User: The target is a bacterial carboxymuconolactone decarboxylase-like domain-containing protein, with this sequence: MVQFTVHDETTAPEEARPQLEGGKRRLGFVSTLNGVMAESPELLAGYNALAEQFGKSSLSGPSKHVVWITTSVVNGCEYCVAAHSTIALKSGVDEETVQALRAGKPVSDNALEAVRRFTERVVTDRGWVDDQEVEEFLAAGHTRRQVLDVILGVGMKTLSNYTNHIAHTPLDPAWQAQEWKRDTVS

The starting design is a 70-residue minibinder: RSRASREFYEKLRRKIEEAIRKARAGEFDRAAVEDAFIDSYARDYYYYDGEPDELTREIERLLEELFELR

In silico complex, binder last:
């Protein structure tokens, strides 16, 4: 198995250290994901830039968590599902919604279900979503801007999902209560 | 902000204040500190919906104080 270093501020390439410090200020610790990404200062910086812009996007708070968890479930990223389940619950997304997302099942809120379904299609079909599915997303009360905001969140999570698959990123203690195992048939 | 959002921020402020108090008394509680930072991180994605108000700015100031005590 090819090994990847989980960097911290003292071991990382010099160019990555400001991004690790910034992540530590925001999250309270250097996540193992950020530590792995720091081997490529450009990947870490790009990931953080996408996270910042997605946070400013027009999607509602719950919708942002739906995009993150759905993308990660479809891609089978155990690390990201655990982390984003924890973050969503702490942010106030109800437990029933988080469990439905983790199971790949519809959520009860119609506006959030439209986000889940659209995100699932974008990831599964690699962006080849038919016009009717876009129209259904808009009809659920979302905007064209929000179509593009979903793409932004999918892009951000794809960077972390692929990093974790290749690097076998260890799960931080902070995320362990929400551990999730991918379905090998999914 | 909604009533639910304000209640979340007020609970978060109190959580941070308690962590600061413990840290200044020599009783640094790493788990409580991490929990407070994760709560604050989570709010940026759920409750971010406009200009910061006085409570939000106070929370940011308290988090900086707590970060410096680590």
């Amino acid at each position: 198995m090819v090994q990847f270093t989980v960097h911290d501020e003292t071991t990382a390439p010099e160019e990555a250290r400001p991004q690790l410090e910034g992540g530590k200020r925001r999250l309270g610790f250097v996540s193992t994901l950020n530590g792995v990404m720091a081997e490529s200062p450009e990947l870490l910086a790009g990931y953080n830039a996408l996270a910042e812009q997605f946070g400013k996007s027009s999607l509602s708070g719950p919708s942002k968590h739906v995009v993150w968890i759905t993308t990660s479930v479809v891609n089978g990223c155990e690390y990201c599902v655990a982390a984003h389940s924890t973050i969503a619950l702490k942010s106030g997304v109800d437990e029933e919604t988080v469990q439905a997302l983790r199971a790949g099942k519809p959520v009860s809120d119609n506006a959030l279900e439209a986000v889940r379904r659209f995100t699932e299609r974008v990831v599964t079909d690699r962006g080849w979503v038919d016009d009717q599915e876009v129209e259904e997303f808009l009809a659920a009360g979302h905007t064209r801007r929000q179509v593009l905001d979903v793409i932004l969140g999918v892009g951000m999570k794809t960077l972390s999902n692929y990093t974790n698959h290749i690097a076998h990123t260890p799960l931080d203690p902070a995320w362990q209560a929400q551990e999730w195992k991918r379905d090998t048939v999914s | 902000r909604s009533r639910a959002s304000r209640e979340f921020y007020e609970k978060l402020r109190r959580k941070i204040e308690e962590a600061i108090r413990k840290a200044r008394a020599g009783e640094f509680d790493r788990a409580a500190v991490e929990d407070a930072f994760i709560d604050s991180y989570a709010r940026d994605y759920y409750y971010y919906d406009g200009e910061p108000d006085e409570l939000t700015r106070e929370i940011e100031r308290l988090l900086e104080e707590l970060f410096e005590l680590r």

Where do they meet?

Reply: The binder's second helix lies against target residues including Leu27, Ile87, Lys90 and Trp175, while its third helix meets the target's Lys24 and Arg25. All structures and effects here are computed by comparing predicted interfaces, not measured.

User: The opening round changes the binder's second helix: isoleucine in place of Glu34, leucine in place of Ile38 and phenylalanine in place of Tyr41. What happens?

Reply: The combination is predicted to be helpful and becomes the best design so far. Ile34 reaches the target's Phe29, where glutamate had no stable contact. Leu38 trades Phe29 for the target's Leu27, and Phe41 keeps tyrosine's partners. Better hydrophobic packing may outweigh a hydrogen bond lost by binder Tyr45, though no substitution can be credited alone.

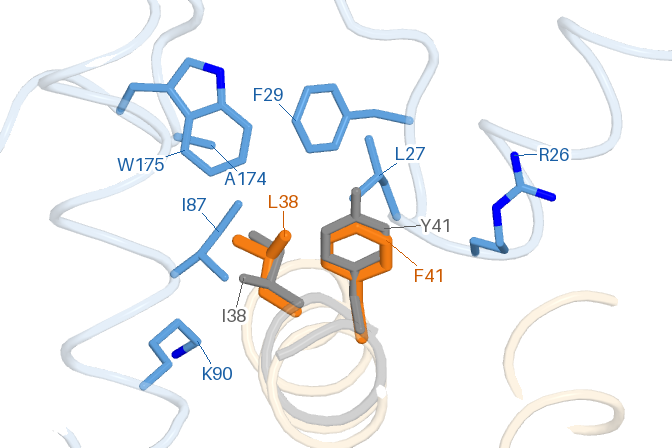
Leucine replaces Ile38 and phenylalanine replaces Tyr41 near target Leu27, Ile87 and Trp175, with old side chains gray, new ones orange and target residues blue. Dashes in these pictures mark polar contacts in a single prediction; the discussion ignores those that don't recur across predictions.

User: Building on that, what about tryptophan in place of Phe8 in the first helix, with valine in place of both Phe41 and the loop's Tyr48?

Reply: This is predicted to be very harmful, leaving no reliable binding arrangement. Phe8 only grazed the target, but Phe41 rested on its Arg26, Leu27 and Ile87, and Tyr48 on its Lys56. Small valines probably cannot fill in for those rings.

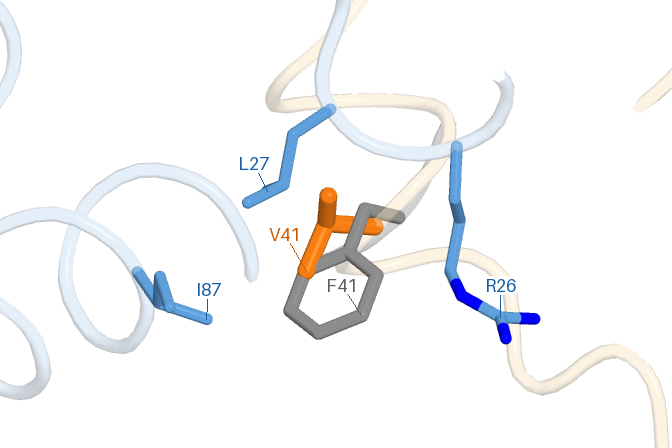
Valine replaces Phe41 beside target Arg26, Leu27 and Ile87.

User: And aspartate in place of Pro52, in the loop?

Reply: It is predicted to be harmful. Neither residue holds a target contact, and binder Ala42 even gains a hydrogen bond, so the contacts offer no explanation. Proline may help shape the loop.

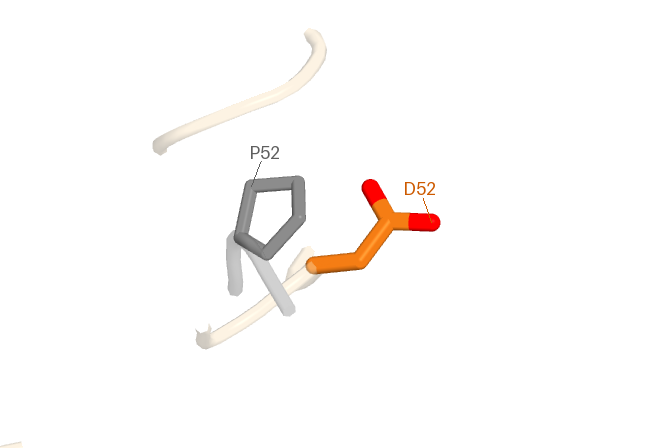
Aspartate replaces Pro52, with no target residue close enough to draw.

User: How about threonine in place of Phe37 in the second helix, and tyrosine in place of Phe67 in the third?

Reply: The pair is predicted to be harmless, without gain, and is not kept. Thr37 retains the target's Leu27 and Gly28 but loses Arg25. Tyr67 gives up the target's Lys24 and hydrogen-bonds to Glu21. Gains and losses may cancel.

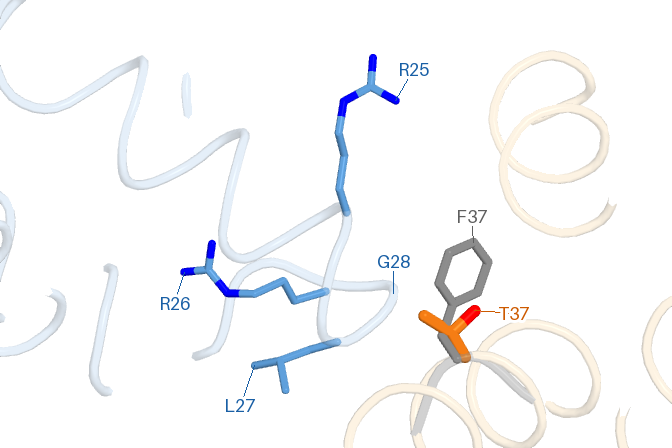
Threonine replaces Phe37 near target Arg25, Leu27 and Gly28.

User: What does glutamate in place of the loop's Tyr47 do?

Reply: The swap is predicted to be neutral and is left behind. Tyrosine only brushed the target's Ser91, so little seems lost when glutamate makes no lasting contact.

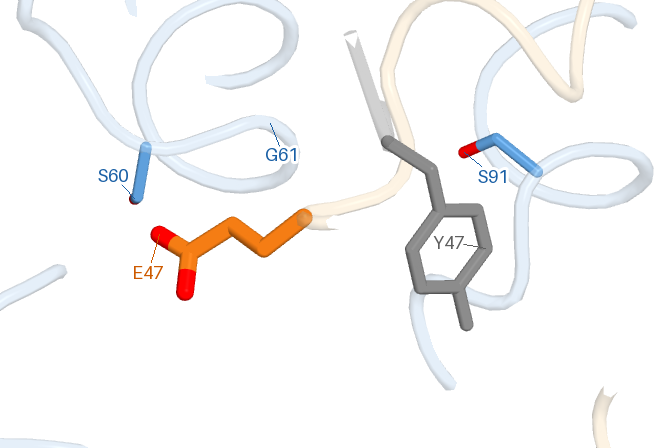
Glutamate replaces Tyr47 near target Gly61 and Ser91.

User: What of tyrosine in place of both Phe41 and Phe67, with threonine in place of Ala42 in the second helix?

Reply: Together they are predicted to be severely harmful, and no convincing complex forms. Both tyrosines appeared in earlier plausible complexes, so suspicion falls on threonine, whose branch may crowd alanine's spot against the target's Ile87, Lys90 and Ser91.

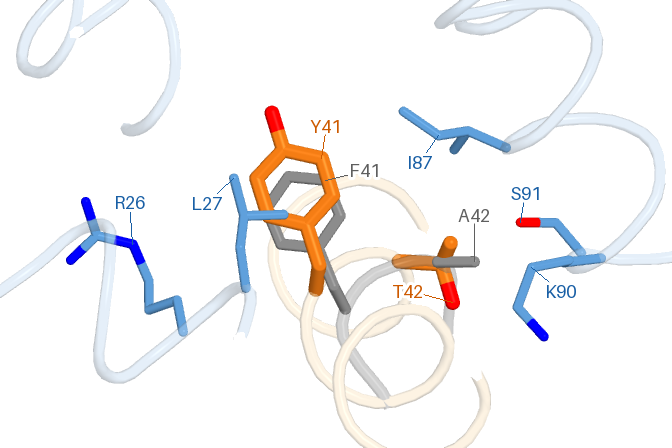
Threonine replaces Ala42 and tyrosine replaces Phe41 near target Leu27, Ile87 and Ser91.

User: Suppose the round has tyrosine in place of Phe67 and glutamine in place of Arg70, at the binder's tail?

Reply: These are predicted to be helpful, and both carry forward. Tyr67 lies against the target's Lys24 and Arg25 as phenylalanine did, while Gln70 loses arginine's hydrogen bond to the target's Gly28 backbone. The contacts do not explain the gain, though removing positive charge near a basic patch could contribute.

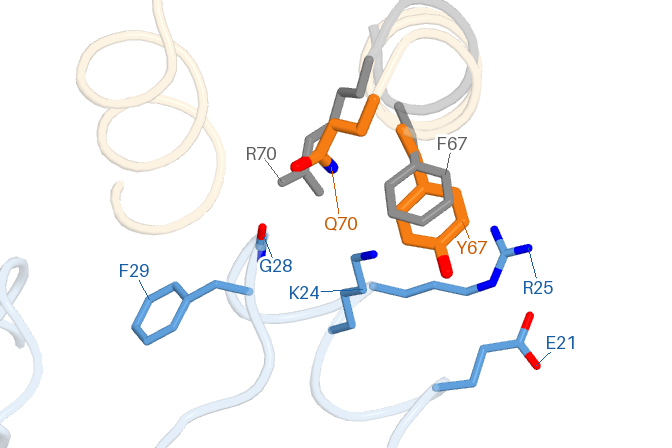
Tyrosine replaces Phe67 and glutamine replaces Arg70 near target Lys24, Arg25 and Gly28.

User: Then phenylalanine in place of both Leu38 and Tyr67?

Reply: That is predicted to be strongly harmful, with the binder's placement uncertain. Phe67 was tolerated before, so the likelier problem is a rigid ring where leucine fitted among the target's Leu27, Lys90 and Trp175.

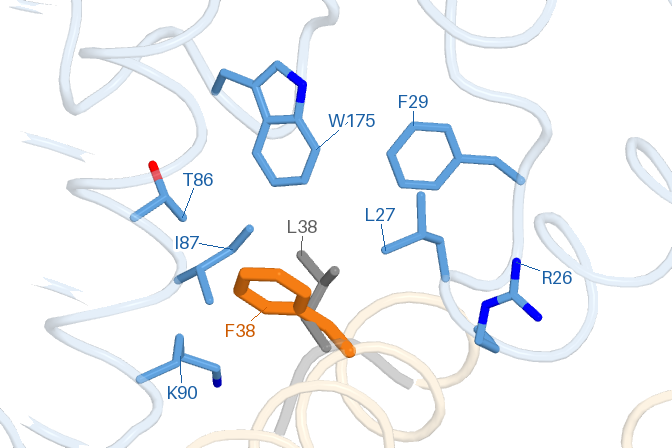
Phenylalanine replaces Leu38 among target Leu27, Lys90 and Trp175.

User: Along the second helix, what about histidine in place of Phe37, valine in place of Phe41 and glutamate in place of Arg43?

Reply: The trio is predicted to be harmful. His37 adds a hydrogen bond to the target's Arg25 backbone, but Val41 loses the target's Leu27 and Ile87, and Glu43 drops arginine's hydrogen bond to its Ser91. The new bond apparently cannot compensate.

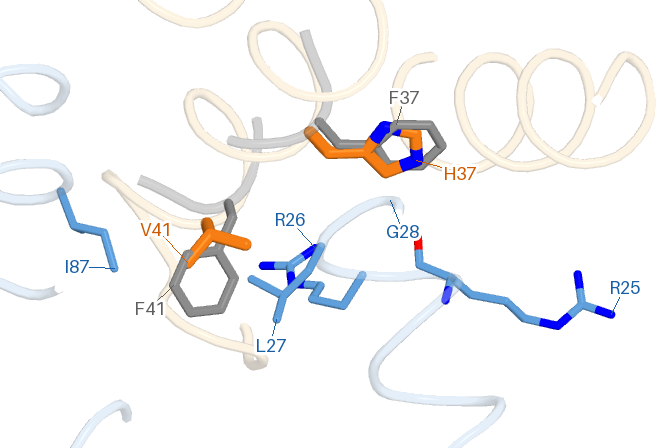
Histidine replaces Phe37 and valine replaces Phe41 near target Arg25, Leu27 and Ile87.

User: And glutamine in place of Tyr67, by itself?

Reply: Glutamine is predicted to be harmful. It keeps the target's Arg25 but loses Lys24, and binder Glu64's salt bridge to Arg25 disappears. A broad ring probably supports those long side chains better.

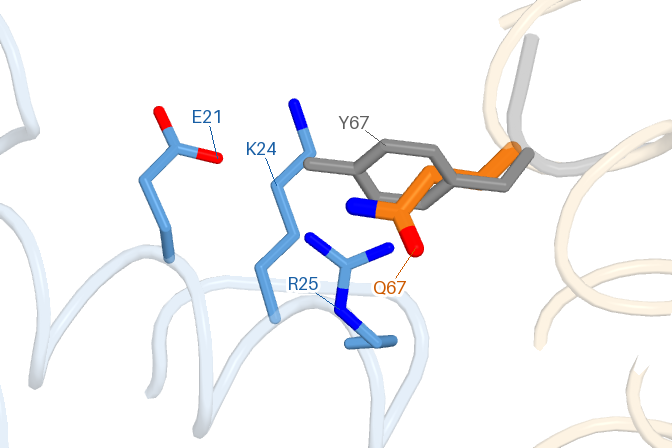
Glutamine replaces Tyr67 near target Lys24 and Arg25.

User: What about tyrosine in place of both Phe41 and Arg43, with threonine in place of Gln70?

Reply: This set is predicted to be harmful. Tyr41 keeps the same partners, but Tyr43 and Thr70 make no steady contact. Losing Arg43's hydrogen bond to the target's Ser91 backbone is a plausible cause, since Gln70 scarcely met the target.

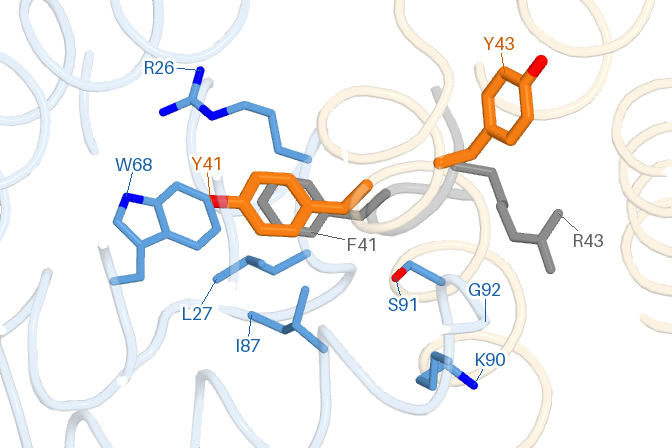
Tyrosines replace Phe41 and Arg43 near target Leu27, Ile87 and Ser91.

User: How do proline in place of Leu38, isoleucine in place of Tyr46 in the same helix, and phenylalanine in place of Tyr67 fare?

Reply: They are predicted to be very harmful, with no dependable fit. Tyr46 had only glancing contacts. Proline is the main suspect, as it removes leucine's packing and tends to break helices.

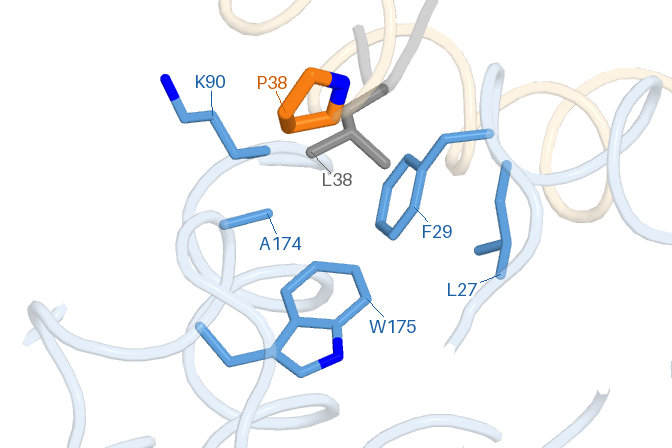
Proline replaces Leu38 near target Leu27, Lys90 and Trp175.

User: What about glutamine in place of Ala42, tryptophan in place of Glu68 in the third helix, and leucine in place of Gln70?

Reply: The round is predicted to be highly harmful, and the binder finds no clear position. Glu68 and Gln70 touched the target only lightly, so the snug spot at 42 may be the trouble, lacking room for glutamine.

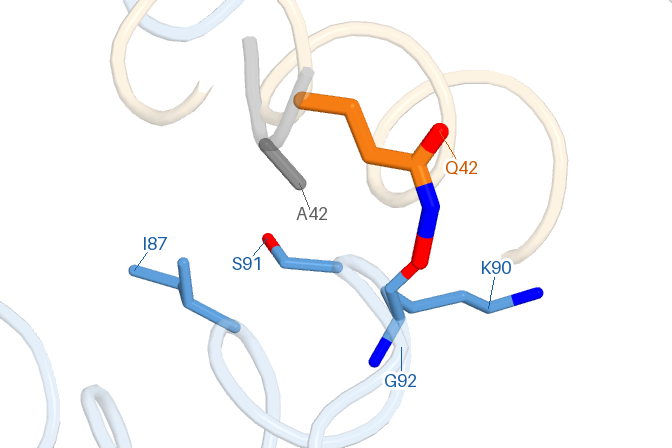
Glutamine replaces Ala42 beside target Ile87, Lys90 and Ser91.

User: And isoleucine in place of Asp44, in the second helix?

Reply: Isoleucine is predicted to be very helpful, giving a new best design so far. Neither residue has a steady target contact, but binder Tyr47 now packs against the target's Lys56, and binder Tyr48 against its Gly61 and Pro62. The effect looks indirect, perhaps a repositioning of the neighboring loop.

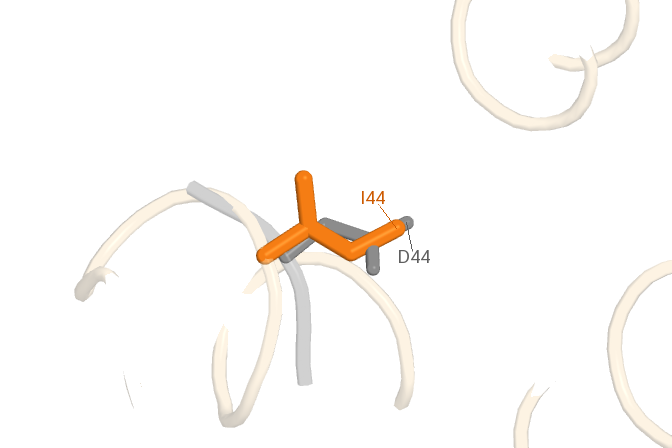
Isoleucine replaces Asp44, with no target residue near enough to show.

User: On that design, what about leucine in place of Phe28 in a loop, threonine in place of Ala42 and arginine in place of Glu68?

Reply: The three are predicted to be strongly harmful. Position 28 stays off the interface, Thr42 loses the target's Ile87, and Arg68 forfeits the salt bridge glutamate makes with the target's Arg25 in this design. Crowding and charge repulsion could both contribute.

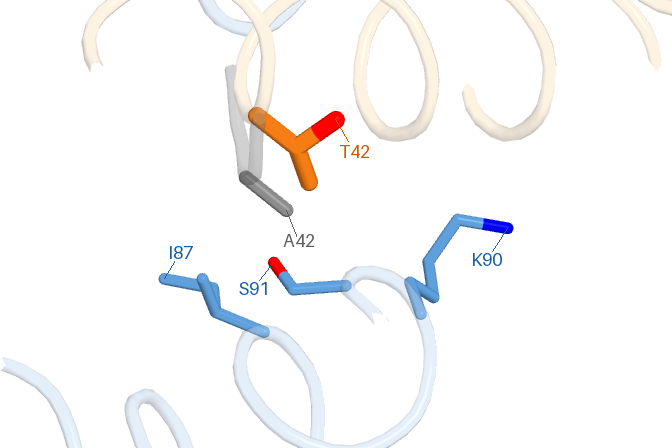
Threonine replaces Ala42 near target Ile87, Lys90 and Ser91.

User: What does glutamine in place of Tyr67 do with Ile44 present?

Reply: Here it is predicted to be very harmful. Glutamine hydrogen-bonds to the target's Lys24 backbone but loses the ring's packing on Lys24 and Arg25. Binder Ile34, Phe37 and Leu38 also lose contacts, suggesting the ring steadies the wider interface.

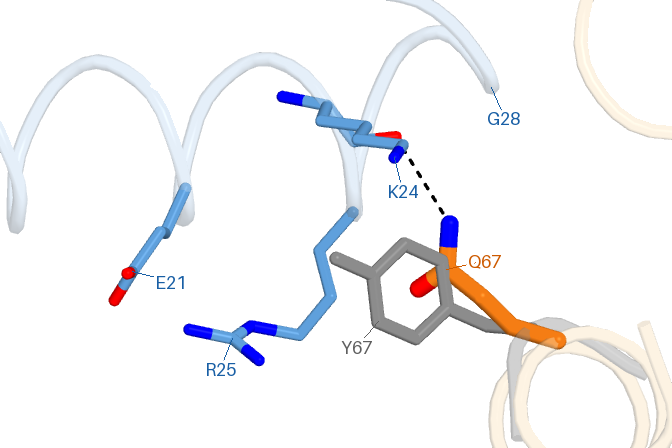
Glutamine replaces Tyr67 near target Lys24, Arg25 and Gly28.

User: Which design is best overall?

Reply: The one carrying Ile34, Leu38, Phe41, Ile44, Tyr67 and Gln70, whose confidently predicted interface is far better than the starting one: RSRASREFYEKLRRKIEEAIRKARAGEFDRAAVIDAFLDSFARIYYYYDGEPDELTREIERLLEELYELQ

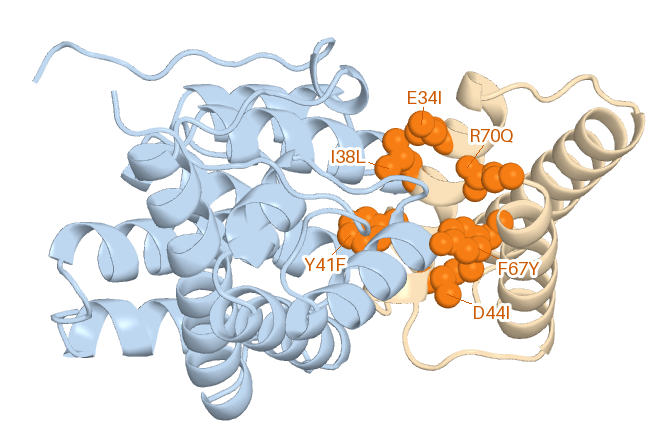
The whole final complex shows the target in pale blue, the binder in pale orange and the changed side chains as orange spheres.

User: So what does this target want from a binder?

Reply: The predictions favor a hydrophobic face on the second helix: Ile34 against the target's Phe29, Leu38 between its Leu27 and Trp175, a ring at 41 over its Leu27 and Ile87, and a small alanine at 42. Much of this rests on combined substitutions. Single changes support an aromatic ring at 67, proline at 52 and isoleucine at 44, which appears to help the loop tyrosines reach the target.

Around that core, the favored design pairs Asp35 and Asp39 with the target's Lys90, Glu64 and Glu68 with its Arg25, and Arg43 with its Ser91 backbone. The predictions argue against glutamine at 67 and, less directly, against bulk at 42, valine at 41, phenylalanine or proline at 38, and positive charge at 68.